# Mutating a minibinder against an ERAP1-like domain

The target is an ERAP1-like C-terminal domain-containing protein from Adineta steineri, possibly just one domain of it.

Target sequence: MYSQDNVRMQDAYIGFGGCASSRVGRDIVWRFLQKNWIKLVERFSENSRFLIVFVESCLSNFVDEKIASQIQSFFDSANISTVTRAVKQVVETIHMRSRVLKRDSKAIEEYFKEK

The starting design is a helical minibinder of 94 residues: SEEEDEEFDEIVLAYLDIMAIVDEMDVLEKMSGEDAKKKIKKEMRKKVKKKMKSKSFKKIMKKAKKLEKKNSDLKIVIKGLRKTLPKLIKEIEN

Predicted complex (target, then binder):
């Protein structure tokens, strides 16, 4: 059933989040965000909720602990309070995804060794 | 290249302008009564439509199509953004 009168925030970002679902896409989006962060803050200063959701959508699919550290360091130095909580959630999400990936990779590896 | 990266950034920023309009109106709509929701939705459609018809945005979309053909890595993101926008517009117009 496709009866929608509203445009949802998650729906608006599905395309961008989908671009960040691949390794190459995630790296490009991360570079974009780092390079343009000051422009983004200035451009969307009246819409801090948009910045929060954008950061979450772009960065939450990473699984590399090294990238999580880079994200934390970048936003600590940028010191923009409106996204501090979102960045913490992103970093926690990446840590969780890293643990799940490591566990599943070991399980798959063990399975094929038995065969 | 750095020139391709600058064009890419310009394209993404233009897309984000549209998404920011939709996000602002979505928030206002959720905080509003039924009569106000209809007015907010109508205003959102007007703002998005005006932005999409602008010369600057049409120029950006031409750049996006050209860059998609020139750079296979940037294509991944550009193609996704370009395909998502018509879907978003369709949702707004319904």
């Amino acid at each position: 059933m496709y009866s929608q009168d509203n445009v949802r925030m998650q729906d608006a970002y599905i395309g961008f989040g989908g671009c960040a679902s691949s390794r190459v896409g995630r790296d490009i989006v991360w570079r974009f965000l780092q390079k343009n962060w000051i422009k983004l803050v200035e451009r969307f200063s009246e819409n801090s909720r948009f910045l929060i959701v954008f950061v979450e959508s772009c960065l939450s699919n990473f699984v590399d602990e090294k990238i999580a550290s880079q994200i934390q360091s970048f936003f600590d130095s940028a010191n923009i309070s409106t996204v501090t909580r979102a960045v913490k959630q992103v970093v926690e999400t990446i840590h969780m995804r890293s643990r799940v990936l490591k566990r599943d990779s070991k399980a798959i590896e063990e399975y094929f060794k038995e065969k | 290249s750095e020139e391709e990266d600058e064009e890419f950034d310009e394209i993404v920023l233009a897309y984000l302008d549209i998404m920011a309009i939709v996000d602002e109106m979505d928030v206002l709509e959720k905080m509003s009564g039924e009569d106000a929701k209809k007015k907010i939705k109508k205003e959102m459609r007007k703002k998005v439509k005006k932005k999409m018809k602008s010369k600057s945005f049409k120029k950006i979309m031409k750049k996006a199509k050209k860059l998609e053909k020139k750079n296979s890595d940037l294509k991944i993101v550009i193609k996704g953004l370009r395909k998502t926008l018509p879907k978003l517009i369709k949702e707004i117009e319904n």

The site spans target helices bearing I28, F32, K35, R43 and F50, and loop residues including Y13 to F16. All structures and binding changes here are computed, and none is confirmed by measurement. Each candidate mutates the binder and is compared with the reference, the best design so far.

## D9N

Claim: D9N is predicted to bind better than the reference. Agree or disagree?

Result: Disagree; predicted binding is worse. In binder helix 1, asparagine keeps aspartate's contact with target F32 and hydrogen bond to N36, but loses the salt bridges to target R31 and K35. The negative charge therefore seems to matter.

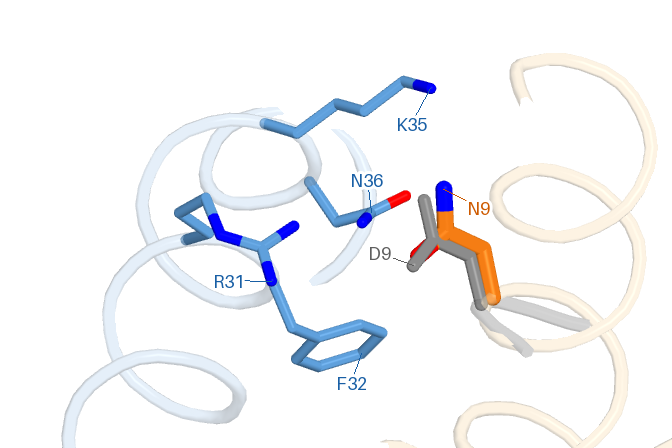
D9N near target R31, F32, K35 and N36, with the old side chain gray, the new one orange and target residues blue. The close-ups each come from a single predicted structure, whose polar contacts are dashed; the description keeps to bonds found in a majority of the models.

## D26L

Is the predicted effect of D26L on affinity enhancing, neutral or detrimental?

Result: Enhancing. This helix 1 position trades contact with target R8 for target M9, a plausible hydrophobic partner for leucine. Binder T84 also gains a hydrogen bond to the target's G15 backbone, so the benefit may be partly indirect. D26L joins the reference.

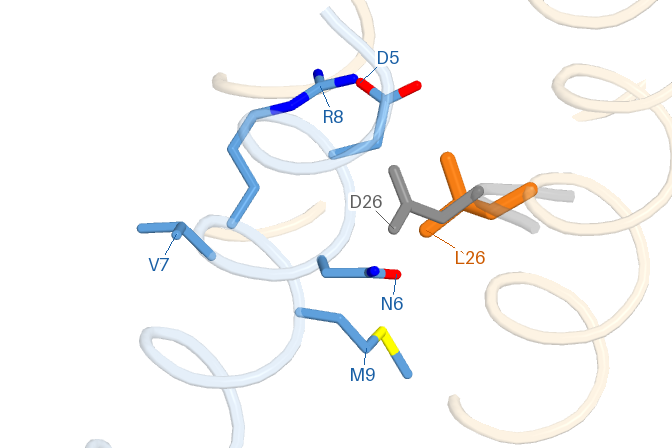
D26L beside target residues D5 to M9.

## M19G

What consequence does M19G have for predicted binding?

Result: It weakens. Methionine in helix 1 rests against target Y13, F16 and F50, whereas glycine only grazes F50. Binder T84 loses its hydrogen bond too. New contacts from binder V12 and V77 apparently cannot offset an emptied aromatic patch, and glycine may also loosen the helix.

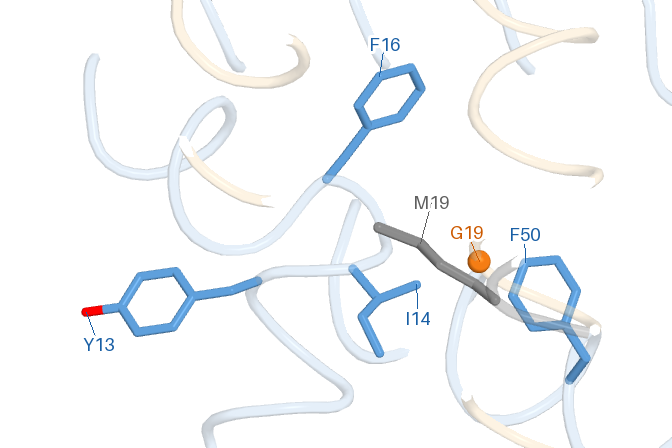
M19G with target Y13, I14, F16 and F50.

## D5E and E34M

Claim: D5E with E34M improves predicted binding. Agree or disagree?

Result: Disagree; it is about equal. The longer glutamate in helix 1 turns a glancing contact with target K35 into a salt bridge, perhaps redundant because binder E6 and D9 already pair with that lysine. Position 34, in helix 2, has no lasting target contact either way. Neither mutation is kept.

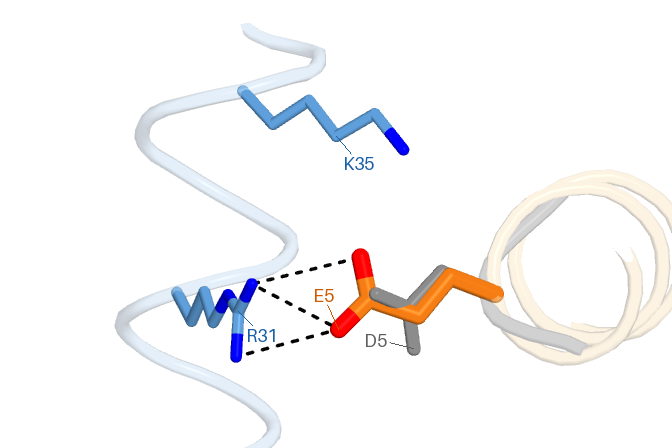
D5E near target R31 and K35.

## L13F and D23H

How do L13F and D23H together classify for predicted affinity: enhancing, neutral or detrimental?

Result: Enhancing. Both lie in helix 1. Phenylalanine keeps leucine's contacts with target F32 and R43 and extends to N36, K39 and L40. Histidine gives up aspartate's contact with target M9 and salt bridge to R49, but hydrogen-bonds to target Y13 and lies against R49, F50 and V53.

Elsewhere, binder V12 and V77 gain contacts with target F16 and C19 respectively, while binder T84 loses its hydrogen bond. The rings probably cover the surface more fully, though neither can be credited alone. Both join the reference.

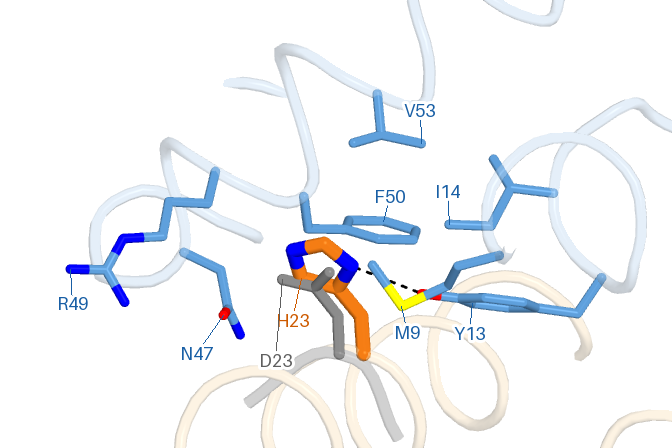
D23H among target residues including Y13, R49, F50 and V53.

## E6D

What does E6D do to predicted binding?

Result: It is essentially unchanged. Either acid at this helix 1 position forms a salt bridge with target K35, so length seems unimportant. The reference keeps E6.

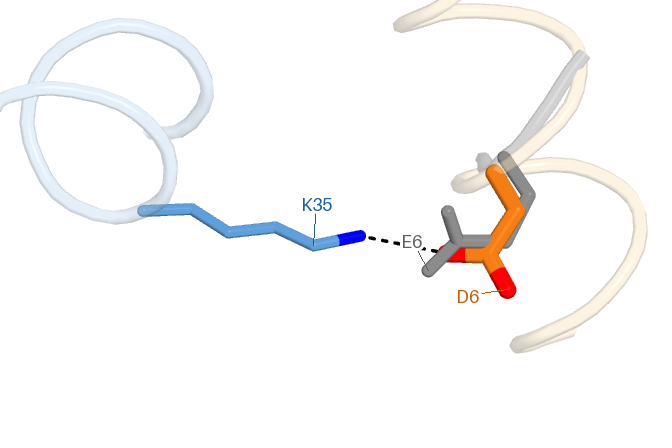
E6D beside target K35.

## D5M and D9L

Claim: the D5M and D9L candidate is a better predicted binder. Agree or disagree?

Result: Disagree; predicted binding is far worse. Position 5 still only brushes target K35. Leucine at 9 touches target F32, N36 and K39, but cannot make aspartate's salt bridge to K35 or hydrogen bond to N36. Binder E6 also loses its salt bridge, and binder F13 its contacts with target F32 and N36. As with D9N, losing the acid at 9 is a likely cause, although D5M may contribute.

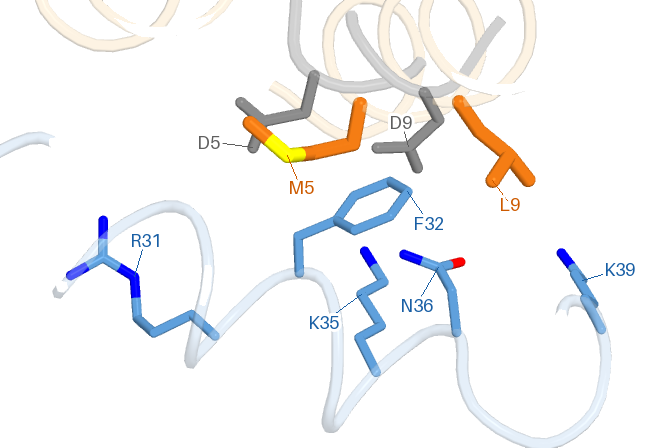
D9L and D5M near target R31, F32, K35, N36 and K39.

## K37R

Is K37R predicted to be enhancing, neutral or detrimental for affinity?

Result: Neutral. The swap preserves a positive charge in helix 2, and neither side chain engages the target consistently. K37 stays.

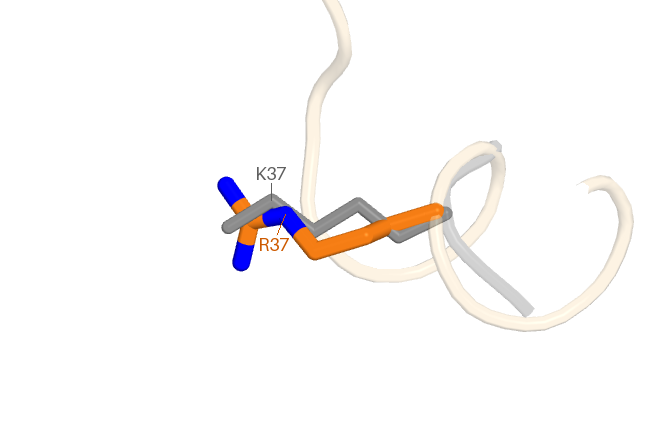
K37R, with no target residue close enough to draw.

## E24Q

How does E24Q affect predicted binding?

Result: It hardly changes. Glutamate and glutamine in helix 1 both merely skim target N47, suggesting the charge has little role here. E24 stays.

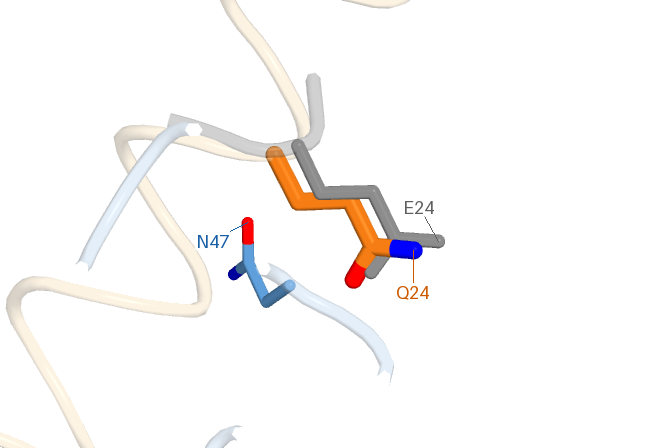
E24Q beside target N47.

## K87T

Claim: K87T strengthens predicted binding. Agree or disagree?

Result: Disagree; it is about the same. Neither lysine nor the shorter, uncharged threonine in helix 5 holds a contact with the target. K87 stays.

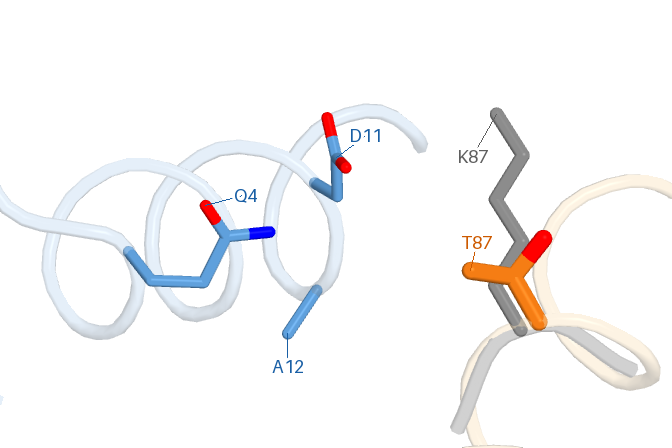
K87T with target Q4, D11 and A12.

## L26H

Is the expected effect of L26H on affinity enhancing, neutral or detrimental?

Result: Neutral. Histidine reduces leucine's contact with target M9 to a light touch at no evident cost. The earlier D26L gain may thus owe more to removing aspartate than to leucine's fit. L26 stays.

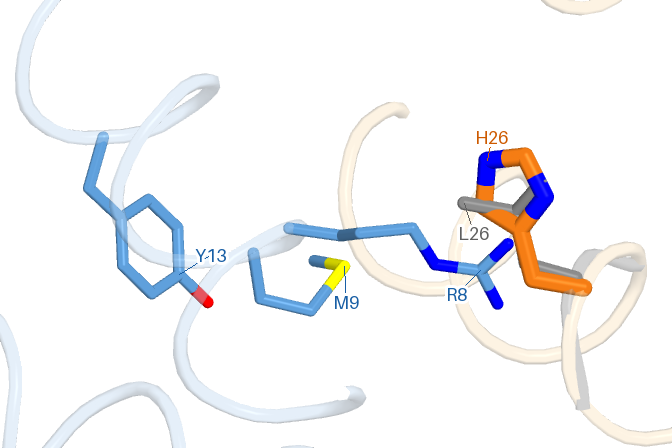
L26H near target R8, M9 and Y13.

## L85H

What consequence does L85H have for modelled binding?

Result: It strengthens. Leucine in this binder loop has no stable target contact. Histidine lies against target I14 and hydrogen-bonds to the G15 backbone, which a leucine side chain cannot do.

The pose also shifts. Binder V22 reaches target I14, and binder D73 leaves target V24 for I28 and a salt bridge with R31. Binder E6 loses its salt bridge to target K35, and binder L74 its contact with I28. The gain may reflect both the loop contact and this rearrangement. L85H joins the reference.

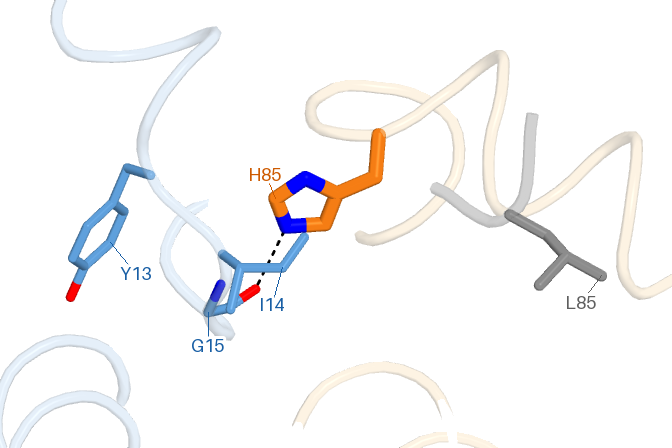
L85H with target Y13, I14 and G15, the old binder overlaid on the new pose.

## K87A

Claim: K87A is expected to bind better than the reference. Agree or disagree?

Result: Disagree; the two are about level. Like threonine earlier, alanine replaces a helix 5 lysine that has no persistent target contact, and makes none itself. K87 stays.

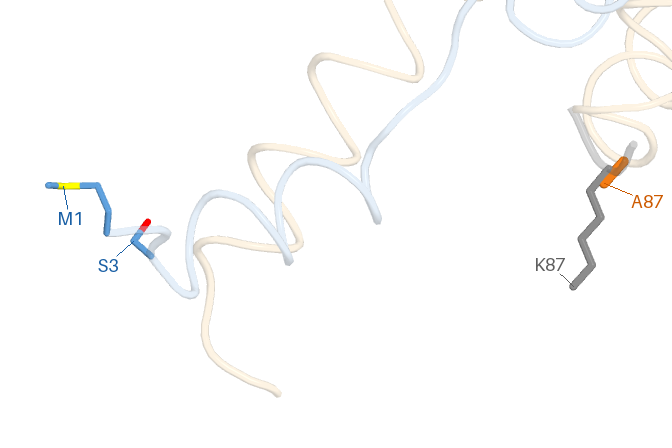
K87A with target M1 and S3.

## E91D

Would E91D be classed as enhancing, neutral or detrimental for predicted affinity?

Result: Neutral. The acid in helix 5 becomes shorter, and neither version has a regular partner on the target. E91 stays.

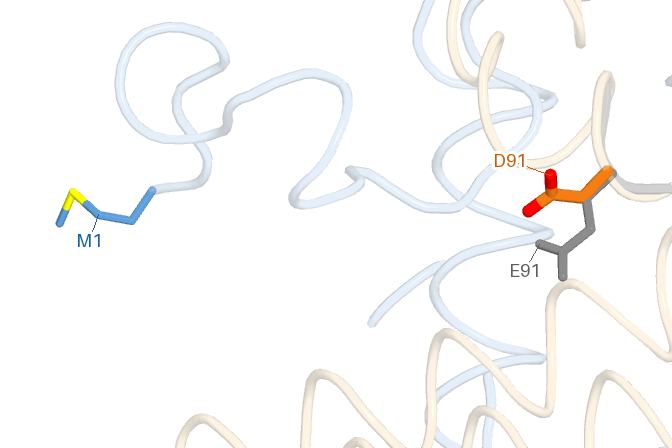
E91D with target M1.

## V48M

What follows from V48M for predicted binding?

Result: Little changes. Despite its longer reach, methionine in helix 2 finds no dependable target contact, just as valine finds none. V48 stays.

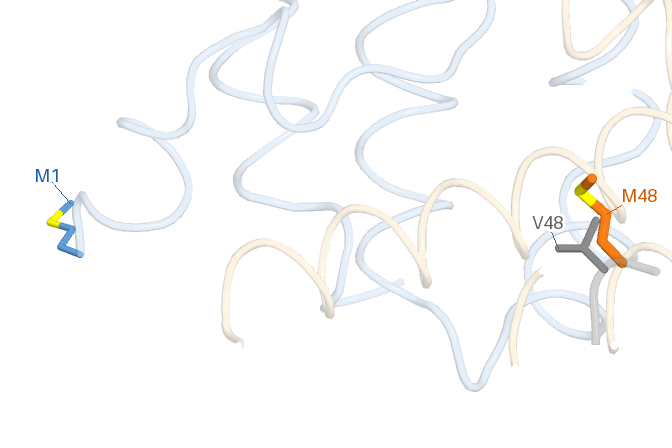
V48M with target M1.

## R45L and L88V

Claim: R45L with L88V gives a better predicted binder. Agree or disagree?

Result: Disagree; predicted binding is worse. Position 45, in helix 2, stays clear of the target, while shortening L88 in helix 5 removes a faint contact with target I14. Binder M19 and V22 also lose I14, and binder F8 loses target F32. These losses suggest a subtle change in seating, but the contacts do not reveal which mutation causes it. Neither is kept.

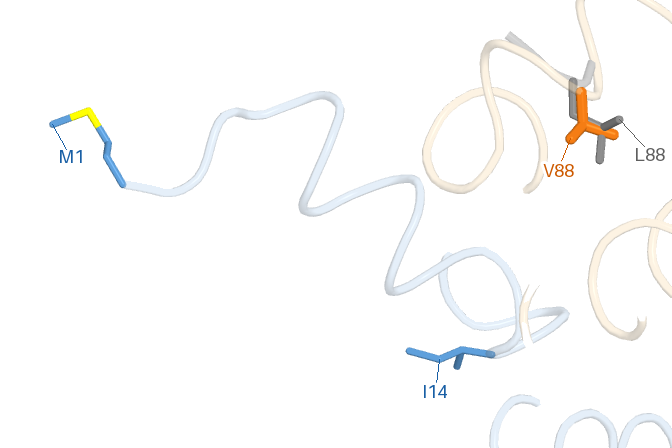
L88V with target M1 and I14.

## The resulting design

The best design carries L13F, D23H, D26L and L85H. It is predicted to bind far better than the start, with a confidently modelled interface.

Final sequence: SEEEDEEFDEIVFAYLDIMAIVHEMLVLEKMSGEDAKKKIKKEMRKKVKKKMKSKSFKKIMKKAKKLEKKNSDLKIVIKGLRKTHPKLIKEIEN

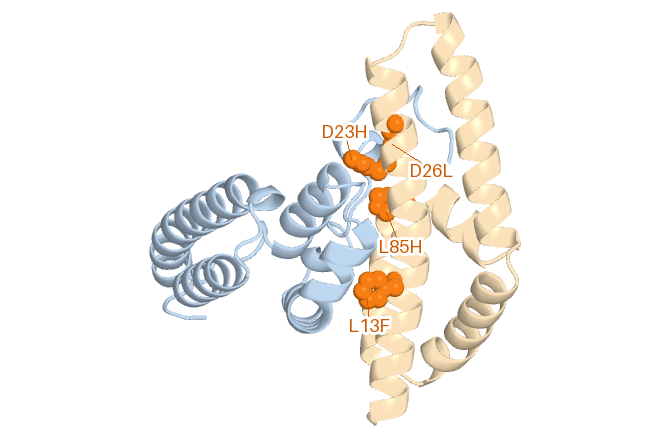
The final complex, with the target pale blue, the binder pale orange and side chains that differ from the start as orange spheres.

## What this target wants

The predictions favor a hydrophobic face on binder helix 1, with F8, V12, L16, M19 and A20 covering target F16, I28, F32, F44, F50 and F54. Binder I76, V77 and L81 extend it from helix 4. Of these, only M19 is tested, and it appears to need its bulk. Phenylalanine at 13 and histidine at 23 are favored as a pair, and leucine or histidine serves at 26.

Around that face, the models favor an acid at binder position 9 for target K35 and N36, and histidine at 85 for target I14 and the G15 backbone. Binder D17 and D73 pair with target R43 and R31 respectively, though neither is varied.

The predictions argue against neutralizing binder D9, stripping the side chain from M19, or combining R45L with L88V. The substitutions tried at binder positions 6, 24, 37, 48, 87 and 91 offer no clear predicted gain.